Side-chain swaps in a minibinder against DNA-3-methylpurine glycosylase

Target, from Alphaproteobacteria: MAKKLKYWFDRDCAFKIATAIKPHFEALNIEEYADMVEKGIDGLELKDRVFVMAQALRVHMPRDYKKTSQILHKSLGPTLETEEGMFSKGYWLMPVARLVEEFGTDYFDISMDLCAEITKRNTSEYAVRPYIELDPEKALDFMKNWAGSENAHVRRLAVEGGRPRLPWAKHLPIFIEDPEPMLDLVEPLKTDPSRYVRKSVANLINDVSKDHPERIGELVKDWSTIDHPYTQWILKHGTRTLRK

Starting binder, 66 residues: MSEKEAKKYKEWMKEAYYVETLDNFNHPLLDEIDDIADEFFAAAEDGDFEKMKELYKKFEKLEEKI

Binder helix 1 lies along a largely nonpolar target surface formed by Leu5, Met86, Phe87, Tyr126 and Trp168. The following loop meets target Glu84 and Tyr196, and acidic helix 2 faces target Arg195, Lys199, Arg240 and Lys244. All structures and binding effects are computed rather than measured, and may be mistaken. Swapped residues always belong to the binder, and each mutant is built on and compared with the running best, initially the starting design.

(1) Asn26 to Ile, Asp34 to Gln and Glu39 to Arg greatly reduce predicted binding. Loop residue Asn26 hydrogen-bonds to target Glu84, while Asp34 and Glu39 on helix 2 form salt bridges with target Lys199 and Lys244. The mutant cannot be placed reliably, but removing acids and adding a positive charge opposite lysines is a plausible cause.

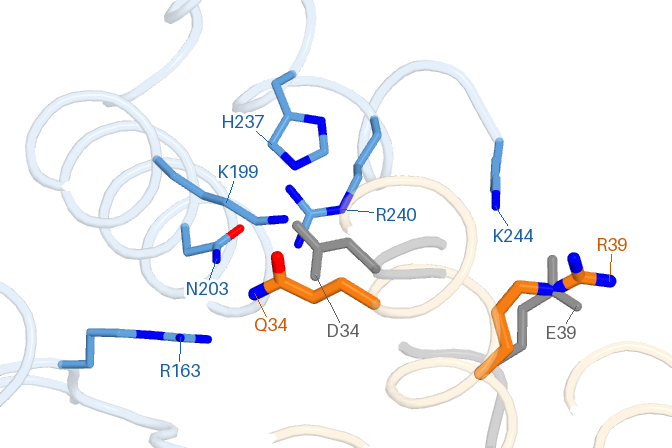
Asp34 to Gln and Glu39 to Arg overlaid on the earlier pose near target Lys199 and Lys244, with old side chains gray, new ones orange and target residues blue. Here and below, any dashes link polar atoms that lie close in one sampled model; some don't hold up in repeat predictions, and the text doesn't count them.

(2) With Glu15 to Ile, Val19 to Phe and Asp31 to Gln, predicted affinity is much lower. On helix 1, Glu15 touches target Leu46, and Val19 sits against target Leu5 and Phe87. No dependable structure emerges. Phenylalanine may crowd this spot, and neutral glutamine cannot keep Asp31's salt bridges to target Arg195 and Lys199.

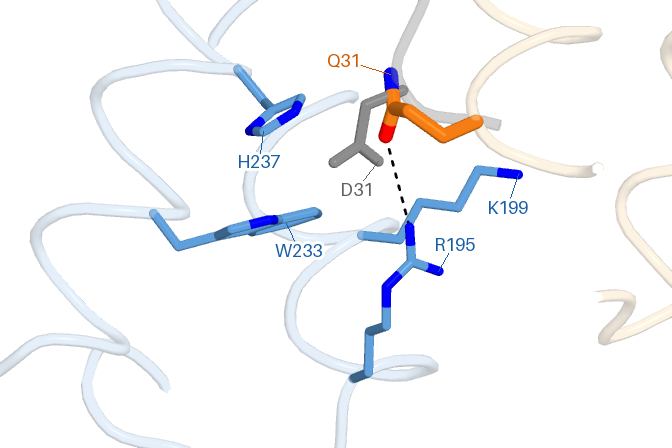
Asp31 to Gln beside target Arg195, Lys199 and His237.

(3) Asp23 to Arg, Asp34 to Arg and Asp35 to Gln are expected to hurt severely. Asp23, on helix 1, hydrogen-bonds to the target backbone from Met86 to Ser88, a role suited to a small carboxylate. Asp34 and Asp35 pair with target Lys199 and Arg240. The new arrangement is uncertain, but both attachment points are probably disrupted.

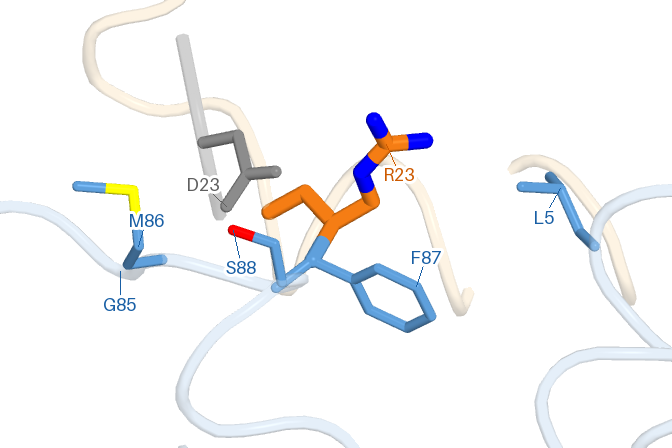
Asp23 to Arg beside target Met86, Phe87 and Ser88.

(4) For Glu15 to Ile with Asp34 to Asn, the predicted effect is strongly negative. Isoleucine removes a like charge near target Glu45, while asparagine keeps aspartate's size without its attraction to target Lys199. That loss may outweigh any relief, although without a trustworthy pose either swap could be responsible.

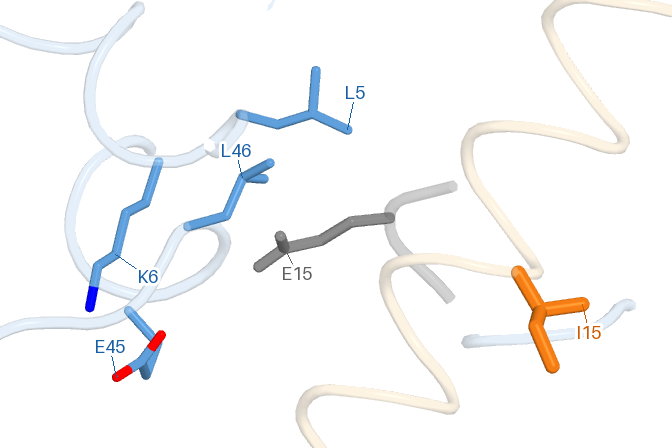
Glu15 to Ile overlaid on the earlier pose near target Glu45 and Leu46.

(5) Tyr18 to Arg, Leu22 to Ala and Asp31 to Asn sharply reduce predicted binding. Tyr18 and Leu22, on helix 1, both rest against target Phe87 and Thr123. The mutant's placement is unresolved, but charging one and shortening the other likely spoils nonpolar packing, while Asn31 forfeits salt bridges.

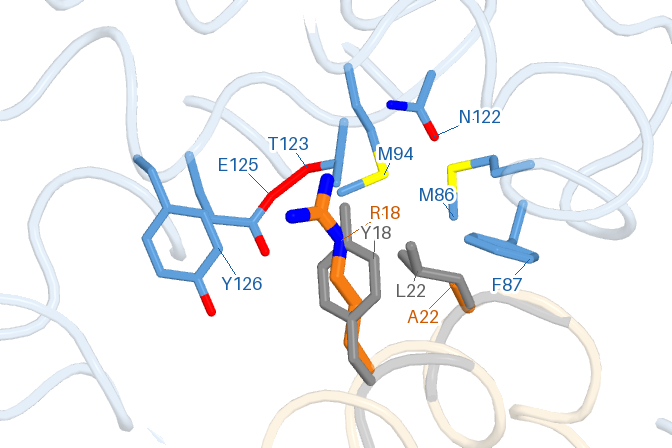
Tyr18 to Arg and Leu22 to Ala near target Met86, Phe87 and Tyr126.

(6) After Trp12 to Tyr and Glu45 to Ala, predicted binding is essentially unchanged. On helix 1, Trp12 has no steady partner, whereas Tyr12 hydrogen-bonds to target Lys4. On helix 2, alanine loses only a glancing contact with target His171. Both positions appear peripheral, and neither swap is kept.

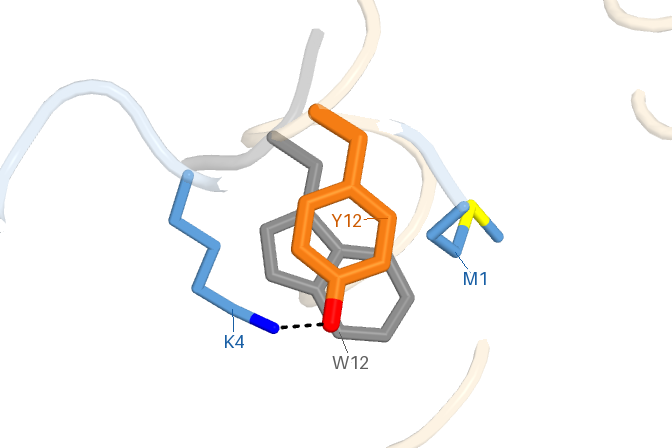
Trp12 to Tyr beside target Met1 and Lys4.

(7) Tyr17 to Leu, Tyr18 to Glu and Asp34 to Gln give far lower predicted affinity. Tyr17, on helix 1, only grazes target Pro167 and Trp168, but Tyr18 nestles among target Phe87, Met94 and Tyr126. No reliable pose is found. A carboxylate may be costly in those oily surroundings, and Gln34 again removes a charge opposite target Lys199.

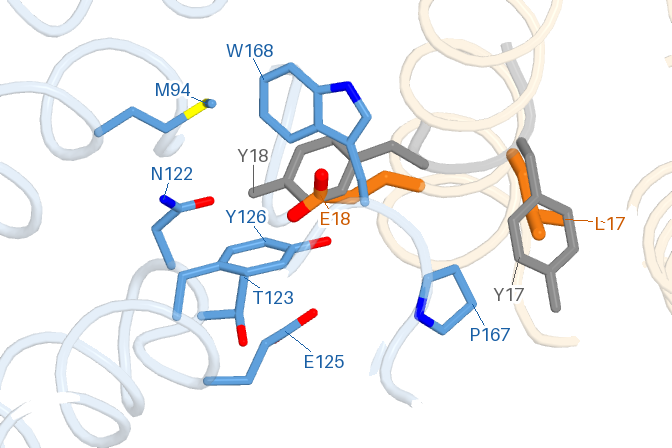
Tyr18 to Glu and Tyr17 to Leu near target Glu125, Tyr126 and Trp168.

(8) The combination of Trp12 to Tyr, Glu15 to Met and Asp38 to Leu is expected to hurt greatly. Asp38, on helix 2, hydrogen-bonds to target Asn206 and pairs with target Arg240, and leucine can do neither. The geometry is uncertain, but since Tyr12 is tolerated in mutant 6, suspicion falls on the other swaps.

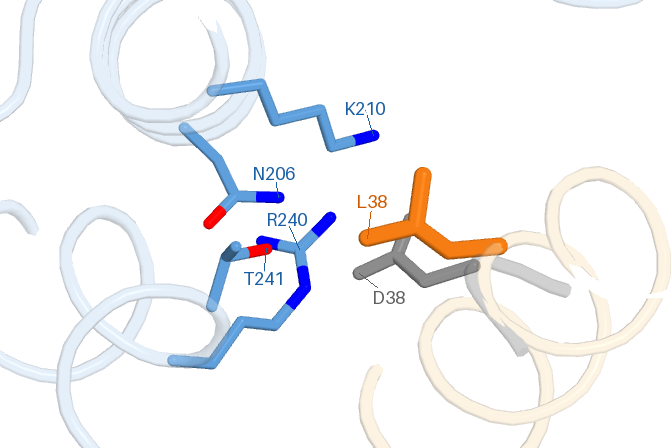
Asp38 to Leu overlaid on the earlier pose near target Asn206, Lys210 and Arg240.

(9) With Ala16 to Glu, Asp23 to Val and Asp38 to Ser, predicted binding is heavily reduced. Ala16, on helix 1, merely brushes target Leu5. The complex is poorly defined, perhaps because valine cannot reproduce Asp23's hydrogen bonds and serine offers target Arg240 no charge.

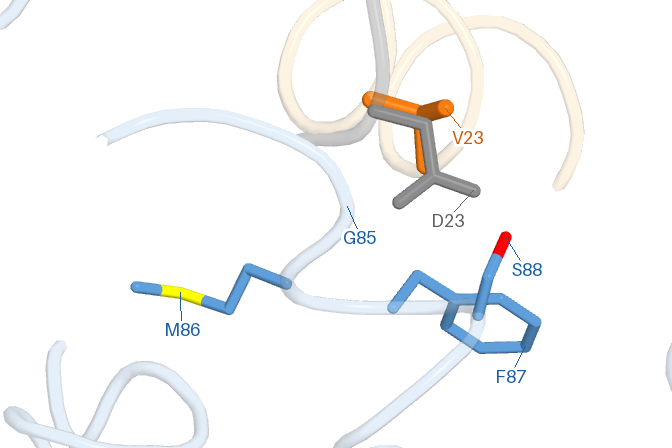
Asp23 to Val overlaid on the earlier pose near target Gly85 through Ser88.

(10) Tyr17 to Phe and Glu45 to Pro lower predicted affinity. Both original residues touch the target only lightly, and the mutant has no settled pose, so contacts do not explain the result. Proline may distort helix 2.

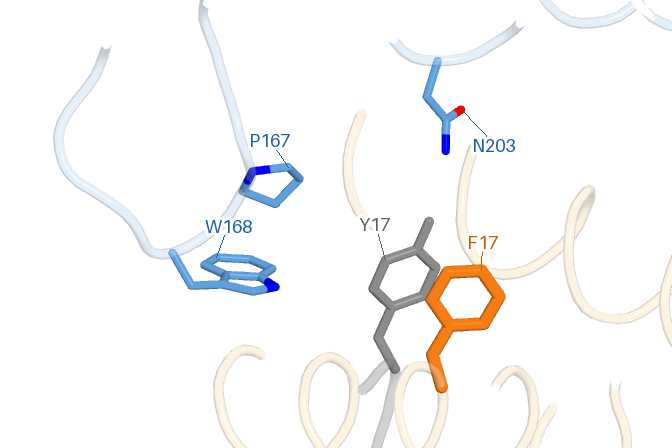
Tyr17 to Phe beside target Pro167, Trp168 and Asn203.

(11) With Glu11 to Arg, Tyr18 to Met and Glu39 to Asp, predicted binding is greatly improved. On helix 1, Glu11 lacks a steady contact, whereas Arg11 forms a salt bridge with target Glu45. Met18 retains target Phe87 and Tyr126 as neighbors and reaches target Trp168, suggesting that a flexible nonpolar chain fits well. Asp39 preserves the bridge to target Lys244. No swap can be credited alone, and all three enter the running best.

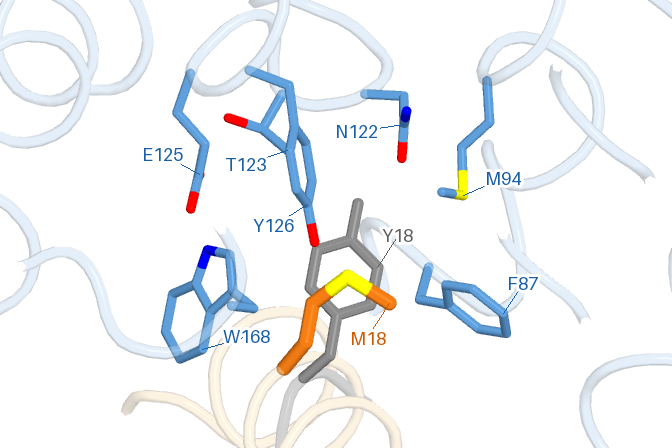
Tyr18 to Met among target Phe87, Tyr126 and Trp168.

(12) Thr21 to Asn and Phe25 to Trp have a positive predicted effect. In the running best, loop residue Phe25 leans only on target Tyr196. Trp25 also spans target Glu83, Glu84, Arg195 and Lys199, and hydrogen-bonds to the Glu83 backbone. The larger ring and its NH may explain the gain, although Asn21 on helix 1, touching target Trp168 as threonine does, could contribute. Both swaps are carried forward.

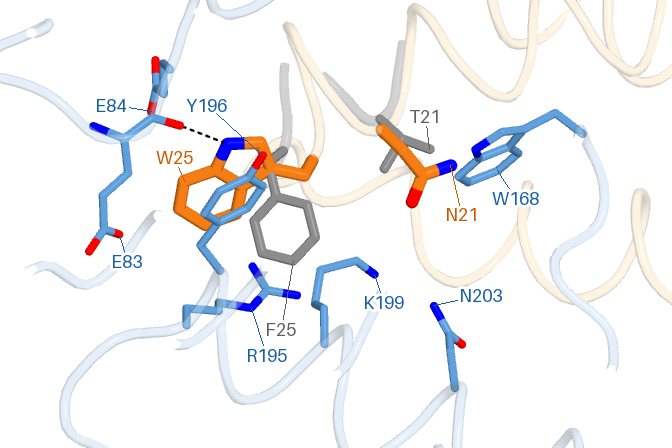
Phe25 to Trp and Thr21 to Asn near target Glu83, Trp168 and Tyr196.

(13) Asn26 to Ile and Leu30 to Glu leave predicted binding about the same. On helix 2, Glu30 turns a faint contact into salt bridges with target Arg195 and Lys199. Ile26 lies against target Glu84 and Arg195, but Asn26's hydrogen bond to that arginine disappears, as does Trp25's to target Glu83. Gains and losses may cancel, and the running best stands.

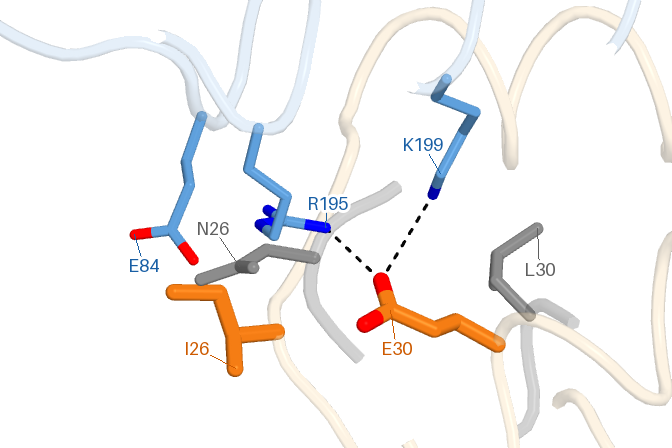
Asn26 to Ile and Leu30 to Glu near target Glu84, Arg195 and Lys199.

(14) After Met18 to Gln and Asp34 to Glu, predicted affinity is much lower. The binder adopts a different pose, with residue 18 leaving target Tyr126 and Trp168 for target Leu5. Glu34 pairs with target Lys199 and Arg195 but lacks aspartate's hydrogen bond to target His237. A polar amide may suit the aromatic patch poorly, or the longer acid may fit less well.

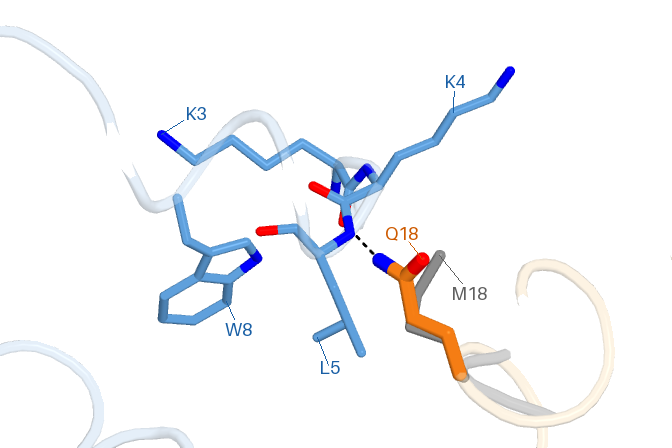
Met18 to Gln near target Leu5 and Trp8, with the old binder overlaid on the new pose.

(15) For Lys14 to Gln, Ala16 to Lys and Asp23 to Glu, the predicted effect is roughly neutral. On helix 1, Gln14 stays against target Trp168 and adds a hydrogen bond to the target Pro167 backbone, while Lys16 finds no lasting partner. Glu23 loses the hydrogen bond to target Met86 but keeps those to target Phe87 and Ser88, suggesting that either acid serves. The swaps are not retained.

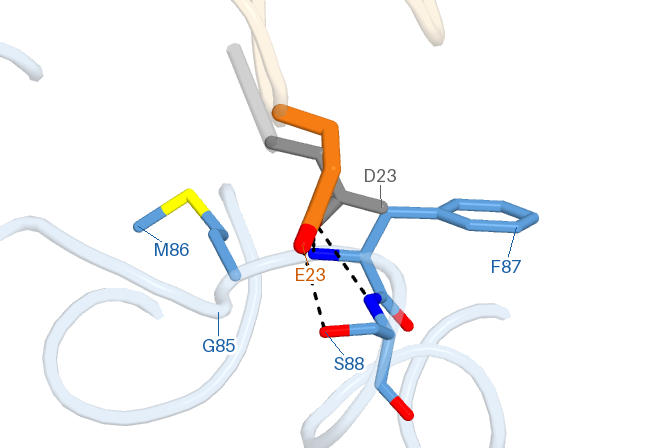
Asp23 to Glu beside target Gly85 through Ser88.

The overall best is mutant 12, whose predicted binding is greatly improved over the start. It carries Glu11 to Arg, Tyr18 to Met, Thr21 to Asn, Phe25 to Trp and Glu39 to Asp.

Final binder: MSEKEAKKYKRWMKEAYMVENLDNWNHPLLDEIDDIADDFFAAAEDGDFEKMKELYKKFEKLEEKI

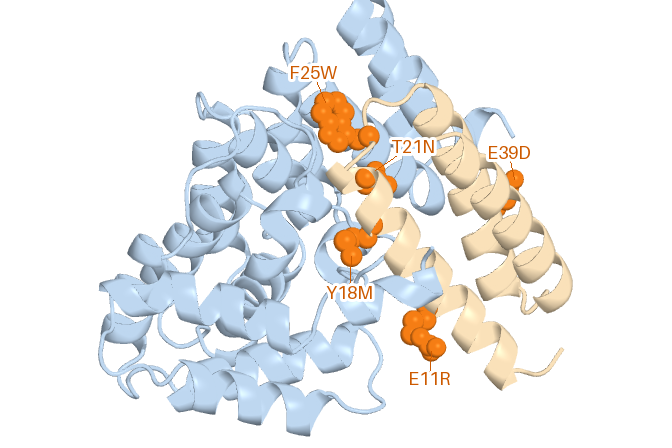
The final complex, with the target pale blue, the binder pale orange and side chains that differ from the start as orange spheres.

The predictions favor nonpolar side chains at binder positions 18, 19 and 22, facing the target surface around Phe87, Tyr126 and Trp168, with methionine at 18. Flanking these, they favor arginine at 11 opposite target Glu45, an acid at 23 to engage the target backbone around Phe87, and tryptophan at 25 reaching target Glu83 and Tyr196. Helix 2 does best with acids at 31, 34, 35, 38 and 39 opposite the target's lysines and arginines, with aspartate specifically at 34.

The predictions disfavor charged or amide side chains at 18, a shortened residue 22, loss of the carboxylate at 23, and neutralized or reversed charges along the acidic face of helix 2. Nonpolar replacements for binder Glu15 also occur only in poorer mutants. Because every mutant combines swaps, each single-position preference remains an inference.